# Side-chain swaps in a minibinder against an MPN domain protein

The surface that this binder covered had two main parts: an exposed helix carrying both charged and hydrophobic side chains, and a neighbouring loop rich in nonpolar and aromatic ones. It belonged to an MPN domain-containing protein from the Bacteroidota/Chlorobiota group.

Target sequence: MNFLPLDIDPKAMKAMTDHAETAFPNECCGFFYGSEDGKVRTVTESTEVVNSKEGDQRRRFAISDKDYLHAERHAAREGLTLLGVYHSHPLHPAIPSEHDLAVALPYFSYVIVSVQPEGTAHVRSWQLNEDRQFAEESIVALPDAWRAS

Starting minibinder, 93 residues: SEEEERKEERSLQAIFFVKEMVTEMKKPLATELFLFFKKVKRKLPADETYNIMSKLYKKMKGIANTIKDEEEKQKALKKALEEAKKEAEKMLQ

Predicted structure:
Amino acid sequence: MNFLPLDIDPKAMKAMTDHAETAFPNECCGFFYGSEDGKVRTVTESTEVVNSKEGDQRRRFAISDKDYLHAERHAAREGLTLLGVYHSHPLHPAIPSEHDLAVALPYFSYVIVSVQPEGTAHVRSWQLNEDRQFAEESIVALPDAWRAS
Amino acid sequence: SEEEERKEERSLQAIFFVKEMVTEMKKPLATELFLFFKKVKRKLPADETYNIMSKLYKKMKGIANTIKDEEEKQKALKKALEEAKKEAEKMLQ
């Protein structure tokens, strides 16, 4: 069984890619929210998380348990479901690292925004499969400019 | 306030327990646990959520320390999760 496709509202997509581009060359991260039915997982909102990791932020991000707790509270207040996490890969492909896998949770979609000095290069999304490995999920209507071949 | 800080600490401890437990489980069981945690966190106070997750975590650690066969371990973990669900249902009534 393949994952449901991820449909990211244009406003939420812009928020995530703007965050990644503004933070460049540092990694950025945040949460995204929405709903799902039997056909699609729809993202309607995102929130930024301040990267709390001290040191070289260009190589990794950190989302604390407190950040997660606050994101779940936000989702509850807005009547939304917390669907996942986005983060950026400055100067690297939108492919999960070993660190990304080590901290990954079931259920969540993981959107990775690959960003270069000239802007967003690729946007890809991933979920854990039954073997606790990342498998890619499709993003509905992803702009051609951001589609990895 | 001190009371809100204590409740937040309990919530953070419950998150830690869930994160530790999902590493011992295969999908779909890990997903089932995560969804159970989301449900109880929304419906129960922080202390009750902590109590349920702490008790389940202790059972899970015991299972992991004593059952080495992977299939047997997953079956035991699933049974422990079902017991936790029944306990939570009683608290919600």
């Amino acid at each position: 069984m393949n994952f449901l496709p991820l449909d990211i509202d244009p406003k939420a997509m812009k928020a995530m890619t703007d965050h990644a581009e503004t933070a460049f060359p540092n990694e950025c991260c945040g949460f995204f929210y929405g709903s799902e039915d039997g056909k699609v997982r729809t993202v309607t909102e995102s929130t930024e998380v301040v990267n709390s990791k001290e040191g070289d932020q260009r190589r990794r991000f950190a989302i604390s348990d407190k950040d997660y707790l606050h994101a779940e509270r936000h989702a509850a207040r807005e009547g939304l479901t917390l669907l996942g996490v986005y983060h950026s890969h400055p100067l690297h492909p939108a492919i999960p690292s070993e660190h990304d896998l080590a901290v990954a949770l079931p259920y969540f979609s993981y959107v990775i925004v690959s960003v270069q000095p000239e802007g967003t290069a690729h946007v890809r999304s991933w979920q854990l499969n039954e073997d606790r490995q990342f498998a890619e999920e499709s993003i509905v209507a992803l702009p051609d400019a951001w589609r990895a071949s | 306030s001190e009371e809100e800080e204590r409740k937040e600490e309990r919530s953070l401890q419950a998150i830690f327990f869930v994160k530790e437990m999902v590493t011992e489980m295969k999908k779909p069981l890990a997903t089932e646990l995560f969804l159970f945690f989301k449900k109880v966190k929304r419906k129960l106070p922080a202390d009750e959520t902590y109590n349920i997750m702490s008790k389940l975590y202790k059972k899970m650690k015991g299972i992991a320390n004593t059952i080495k066969d992977e299939e047997e371990k997953q079956k035991a973990l699933k049974k422990a999760l079902e017991e936790a669900k029944k306990e939570a249902e009683k608290m919600l009534q």

All structures and changes in binding described here were computed, not measured.

The binder's first helix laid Leu12 and Ile15 against the target helix, and its Lys19 formed a salt bridge with target Asp65. From the second helix, Phe34 met the target loop around Leu105, Lys38 paired with target Glu72, and Arg42 reached the target backbone. Each candidate was made from the current lead, the best design so far, and compared with it.

## Candidate 1: Lys19Trp+Arg42His

Lys19Trp+Arg42His was predicted to come out far behind the starting design. Binder Lys19 had paired with target Asp65, and Arg42 had hydrogen-bonded to the backbone of target Leu80. Tryptophan has no charge and histidine has less reach than arginine, so either swap could have hurt, but the candidate could not be placed reliably on the target.

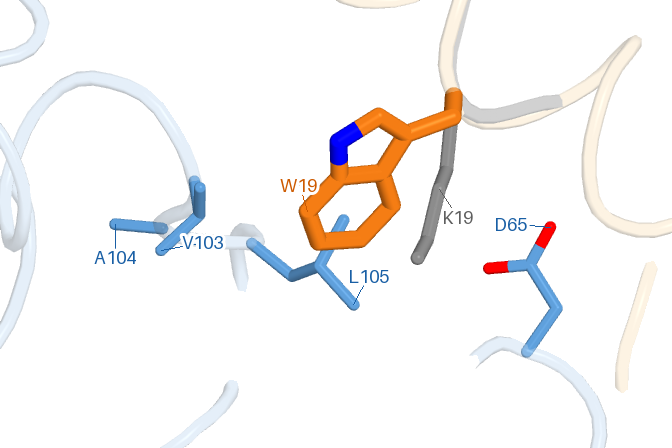
Lys19Trp overlaid on the starting pose, with the old side chain gray, the new one orange, and target Asp65, Val103, Ala104 and Leu105 blue. Each close-up shows one of several predicted models, with close polar atoms joined by dashes; the text counts only contacts that most of the models share.

## Candidate 2: Phe34Trp+Arg42Phe

With Phe34Trp+Arg42Phe, the binder was expected to bind much less avidly. Its Phe34 had rested against target Leu105, Tyr107 and Phe108. A larger ring might have crowded that loop, and phenylalanine at 42 cannot make arginine's hydrogen bond. No trustworthy bound structure emerged to check either idea.

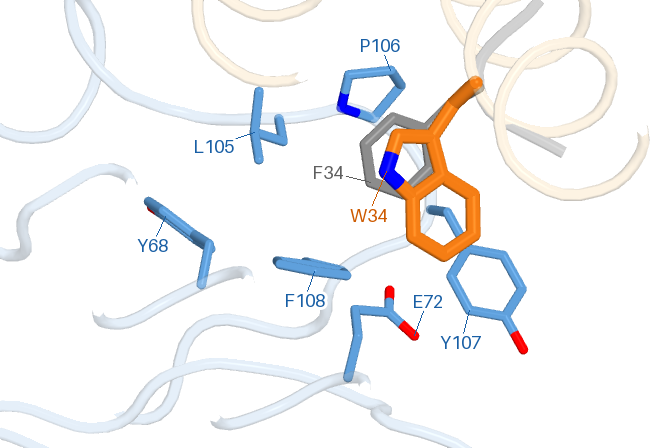
Phe34Trp beside target Tyr68, Leu105, Tyr107 and Phe108.

## Candidate 3: Ile15Gln+Val22Leu

The computed outcome for Ile15Gln+Val22Leu was a large loss. Binder Ile15 had nestled among target Asp65, Tyr68 and Leu69, whereas Val22 only grazed target Pro106. A polar amide may have suited the first site poorly, but the swaps came together and the new binding geometry was uncertain.

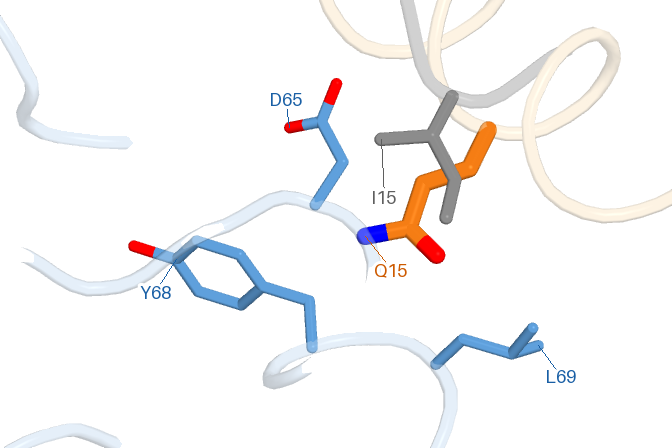
Ile15Gln beside target Asp65, Tyr68 and Leu69.

## Candidate 4: Lys41Asn

Lys41Asn came out far ahead in the predictions and became the current lead. Binder Lys41 had leaned on target Glu72, which the shorter asparagine hardly reached. Elsewhere, binder Phe37 gained contact with target Tyr68, while Lys38 met target Tyr107 and hydrogen-bonded to the backbone of target Leu82. Removing a long, positive neighbour may have let Lys38 and its helix settle more closely.

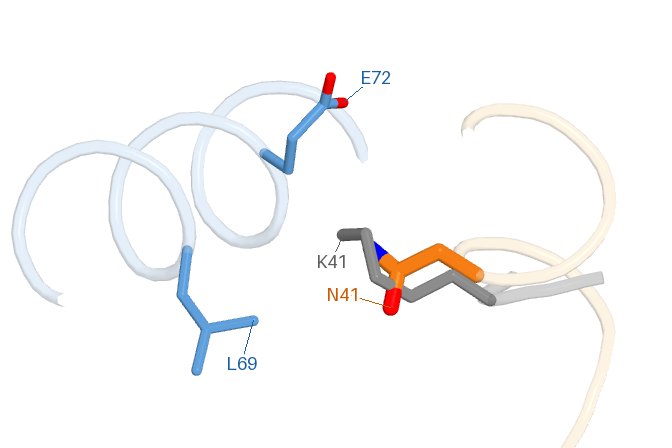
Lys41Asn with target Leu69 and Glu72.

## Candidate 5: Leu12Asn+Phe34Asp

With Leu12Asn+Phe34Asp, predicted binding was far weaker than the current lead's. Binder Leu12 had covered target Asp65, Lys66 and Leu69, and Phe34 had touched target Tyr68 and the loop from Leu105 to Phe108. No dependable pose was found. Burying polar groups costs them their contact with water, a plausible penalty at both sites.

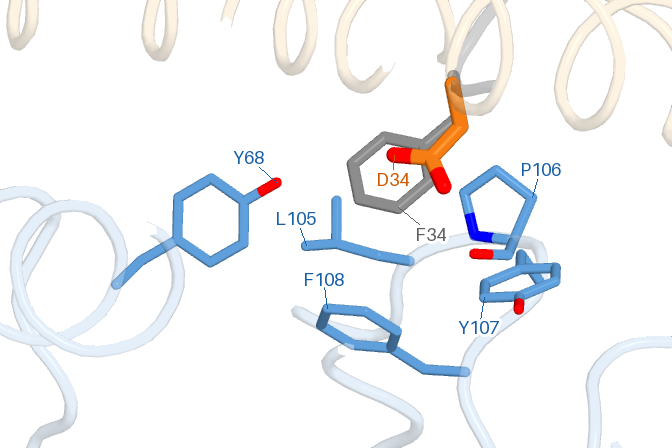
Phe34Asp overlaid on the lead's pose, with target Tyr68 and Leu105 through Phe108.

## Candidate 6: Phe16Lys+Lys38Arg

For Phe16Lys+Lys38Arg, the modelled outcome was a gain, and both swaps were carried forward. Binder Arg38 kept the salt bridge to target Glu72 and the hydrogen bond to target Leu82, and now also packed against that leucine. Position 16 only brushed target Asp65, before and after. Arginine's broad, flat tip offered the more visible explanation, although neither swap was tested alone.

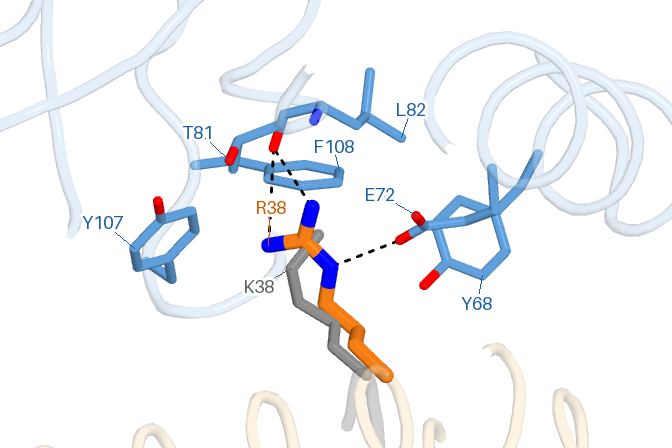
Lys38Arg among target Glu72, Leu82 and Tyr107.

## Candidate 7: Glu8Asp

Glu8Asp was predicted to finish about level with the current lead and was not kept. The binder traded a hydrogen bond to target His70 for a salt bridge to target Arg73. One polar contact was apparently worth about as much as the other.

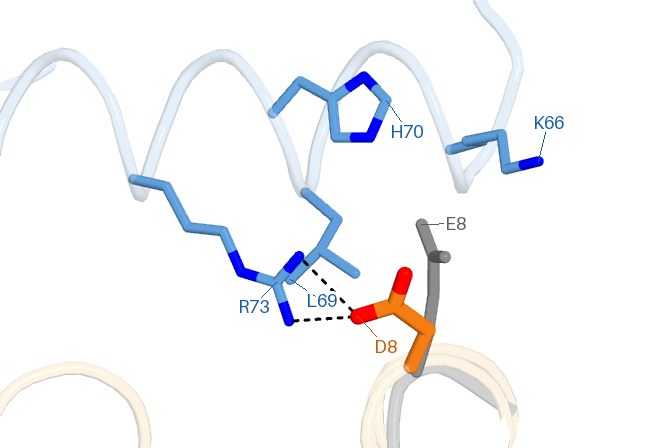
Glu8Asp near target His70 and Arg73.

## Candidate 8: Glu8Tyr

With Glu8Tyr, the binder was expected to bind much as before, so the lead stood. Tyrosine preserved the hydrogen bond to target His70 and added packing against target Lys66 and Leu69. Extra contact need not improve a design, and this position seemed tolerant of quite different chemistry.

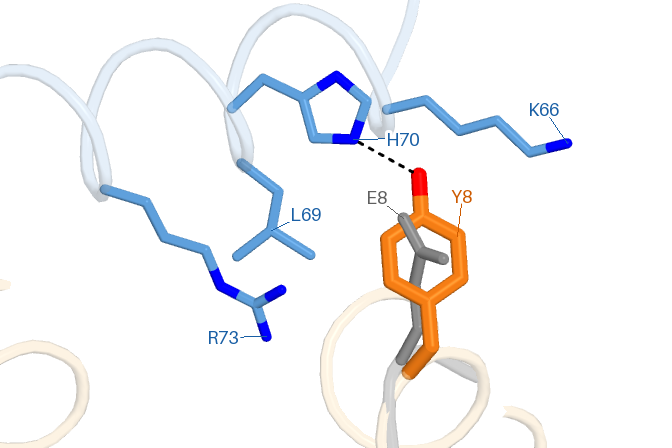
Glu8Tyr near target Lys66, Leu69 and His70.

## Candidate 9: Lys19Tyr

The predicted result of Lys19Tyr was a large loss. The new ring lay against target Tyr68 and Leu105, but the salt bridge to target Asp65 vanished, and binder Ile15 lost contact with target Asp65 and Leu69. New contacts elsewhere, including binder Thr31 with target Tyr107, did not compensate. The charge pair may have helped to position the first helix.

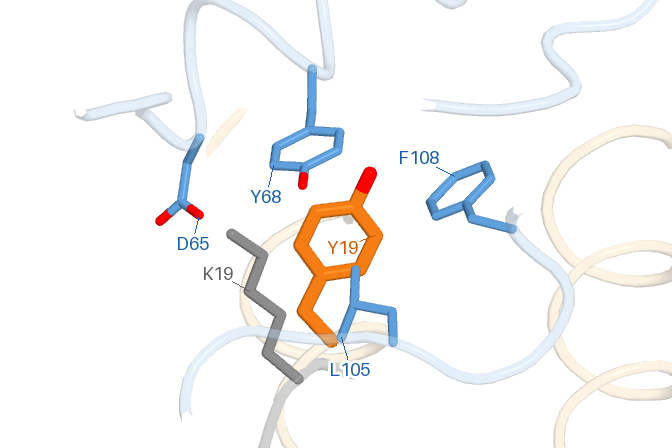
Lys19Tyr with target Asp65, Tyr68 and Leu105.

## Candidate 10: Ala30Leu+Phe34Met

Ala30Leu+Phe34Met was computed to fall far behind the current lead. Binder Leu30 made firmer contact with target Pro106 than alanine had, but Met34 retained only target Phe108 among the ring's former partners. A flexible chain probably filled this site less well, though Leu30 could have contributed to the loss.

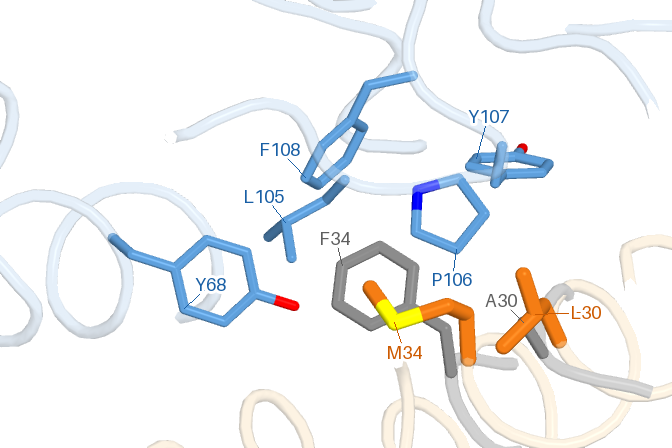
Phe34Met and Ala30Leu beside target Tyr68, Pro106 and Phe108.

## Candidate 11: Leu12Asn

With Leu12Asn alone, the binder was predicted to hold the target far less tightly. Asparagine merely skimmed target Asp65, Lys66 and Leu69, where leucine had packed, and binder Glu8 and Ser11 also lost contacts on that helix. Even among charged neighbours, this spot appeared to need a nonpolar side chain.

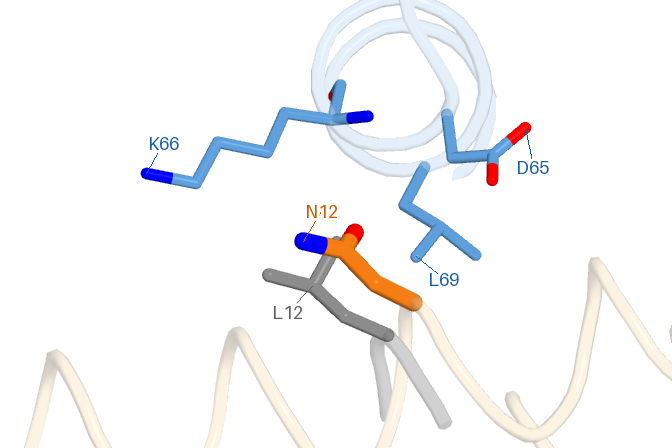
Leu12Asn facing target Asp65, Lys66 and Leu69.

## Candidate 12: Val22Ser

Val22Ser brought a large loss in modelled binding. In the current lead, binder Val22 sat against target Pro106, whereas serine found no lasting contact. Binder Lys27 reached that proline instead, without rescuing the candidate. The proline ring seemed to favor a hydrophobic partner at position 22.

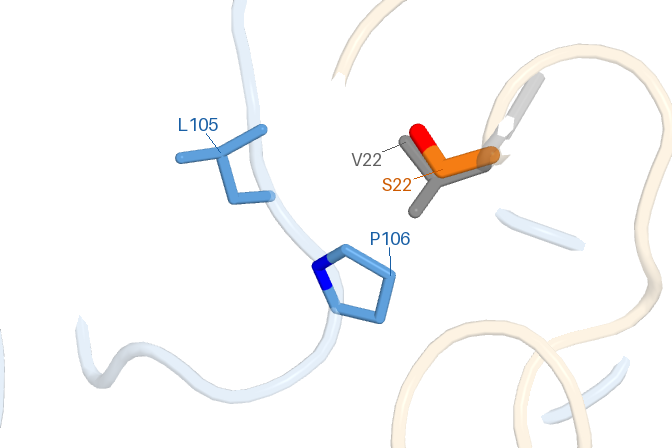
Val22Ser near target Leu105 and Pro106.

## Candidate 13: Arg42Phe

Arg42Phe was expected to trail the current lead by a wide margin. Phenylalanine still touched target Ala76 but could not donate a hydrogen bond to the backbone of target Leu80. Binder Phe34, Phe37 and Arg38 each lost some packing too, suggesting that this bond helped to seat the second helix.

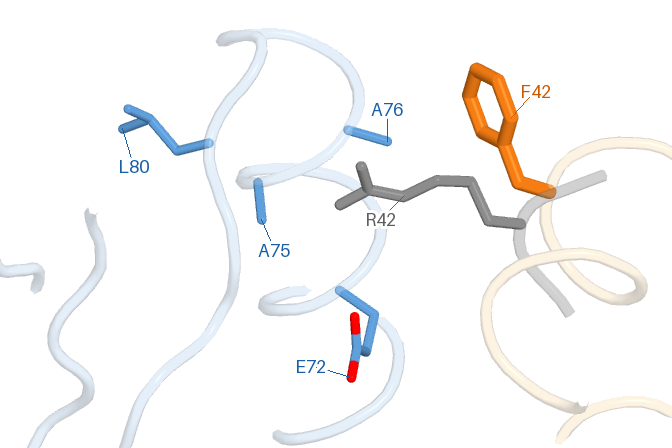
Arg42Phe with target Glu72, Ala76 and Leu80.

## Candidate 14: Val22Gly+Arg38Lys

With Val22Gly+Arg38Lys, predicted affinity dropped sharply. Glycine gave up the contact with target Pro106 and is also a poor helix former. Binder Lys38 kept the salt bridge and backbone hydrogen bond but no longer packed against target Leu82. Both swaps removed contact, and their shares could not be separated.

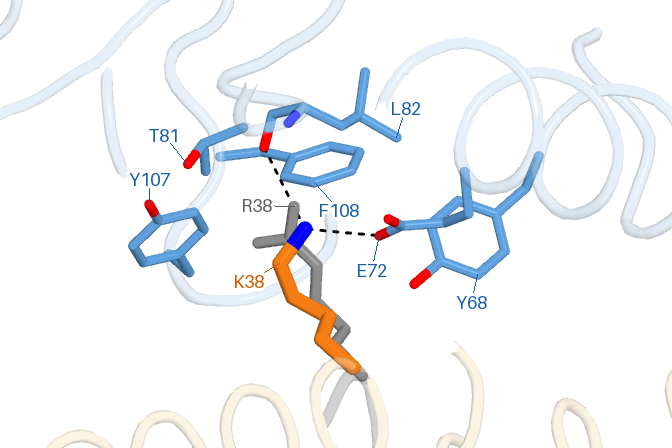
Arg38Lys among target Glu72, Leu82 and Tyr107.

## Candidate 15: Leu12Tyr+Thr31Phe

The computed outcome for Leu12Tyr+Thr31Phe was a heavy loss. Binder Tyr12 stayed on target Lys66 and Leu69, but neither it nor Ile15 now packed against target Asp65. Binder Phe31 reached target Tyr107, where threonine had only grazed Pro106. Either bulky ring might have nudged the helices out of place.

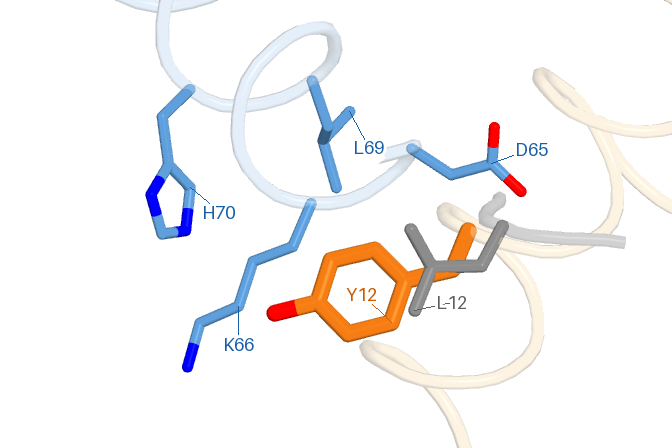
Leu12Tyr facing target Asp65, Lys66, Leu69 and His70.

## Candidate 16: Leu12Lys+Phe34Trp

Leu12Lys+Phe34Trp landed far behind the current lead in the predictions. Of leucine's partners, binder Lys12 kept only target Lys66, a like charge. Binder Trp34 remained on the loop but missed target Tyr68 and Pro106. Charge repulsion and a mismatched ring were both plausible causes.

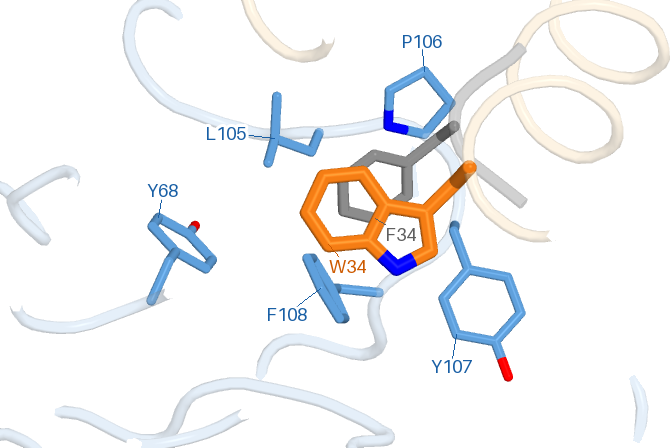
Phe34Trp with target Tyr68 and Leu105 through Phe108.

## Candidate 17: Val22Leu+Lys27Gly

With Val22Leu+Lys27Gly, the binder was predicted to bind more avidly, and this candidate became the current lead. Binder Leu22 packed against target Pro106, as valine had. Gly27, in the binder's loop, gave up lysine's hydrogen bond to the backbone of target Leu128 and scarcely reached target Glu130. Some packing was lost elsewhere too, so the contacts did not explain the gain. Leucine may have covered the proline better, or glycine may have eased the turn between helices.

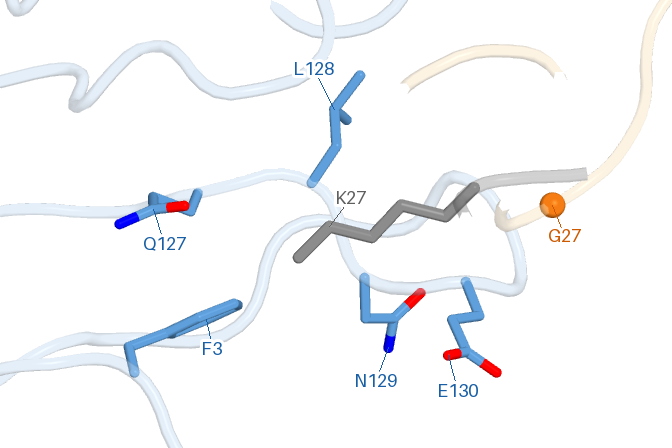
Lys27Gly near target Gln127, Leu128, Asn129 and Glu130.

## Candidate 18: Phe34Val

Against the current lead, Phe34Val was a large predicted loss. The binder's ring had spanned target Tyr68, Leu105, Pro106 and Phe108, while valine met only target Tyr107. Binder Phe37 and Arg38 lost packing as well. This single swap suggested that hydrophobicity alone was insufficient here, and that size and shape mattered.

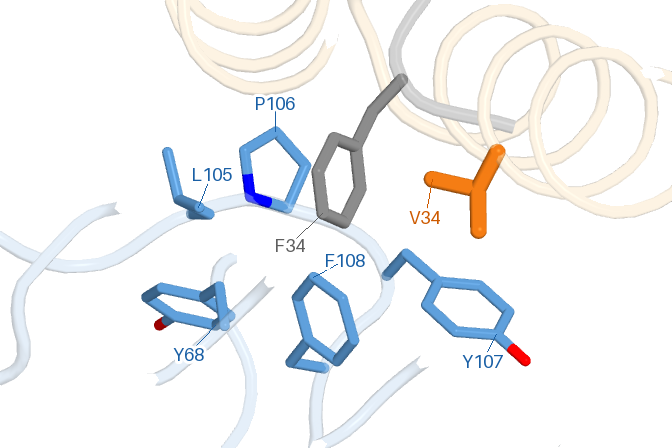
Phe34Val beside target Tyr68 and Leu105 through Phe108.

## The resulting design

The best design overall was candidate 17, which carried Phe16Lys+Val22Leu+Lys27Gly+Lys38Arg+Lys41Asn. It was predicted to bind far better than the start, and its interface was modelled with confidence.

Final sequence: SEEEERKEERSLQAIKFVKEMLTEMKGPLATELFLFFRKVNRKLPADETYNIMSKLYKKMKGIANTIKDEEEKQKALKKALEEAKKEAEKMLQ

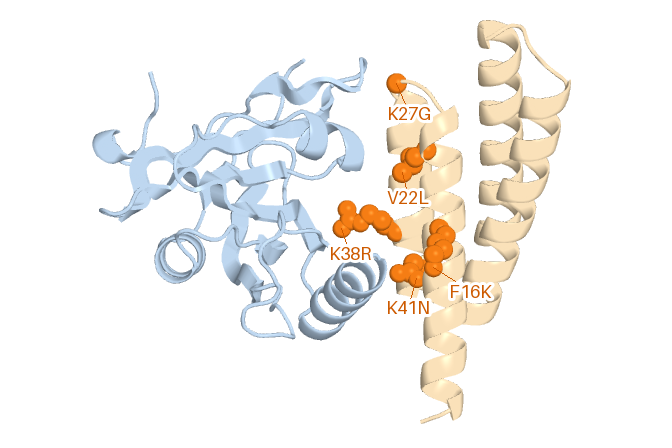
The whole final complex, with the target pale blue, the binder pale orange and the side chains that differ from the start as orange spheres.

## What this target wants from a binder

On the binder's first helix, the predictions favored aliphatic side chains: Leu12 and probably Ile15 against target Leu69, and leucine or valine at 22 against target Pro106. Between them, they favored a positive Lys19 opposite target Asp65. Position 8 tolerated both alternatives tried.

On the second helix, they favored Phe34 between target Tyr68 and the hydrophobic loop, and Arg42 for its hydrogen bond to the target backbone. Position 38 suited a positive residue facing target Glu72, probably arginine, with the shorter, neutral asparagine preferred to lysine at 41. Binder Lys16 and Gly27 arrived with other swaps, so their own value remained unknown.

The predictions argued against small polar residues at binder positions 12 and 22, aromatic rings in place of Lys19 or Arg42, and shrinking Phe34. Every candidate that replaced that phenylalanine fared far worse, although only valine was tried alone.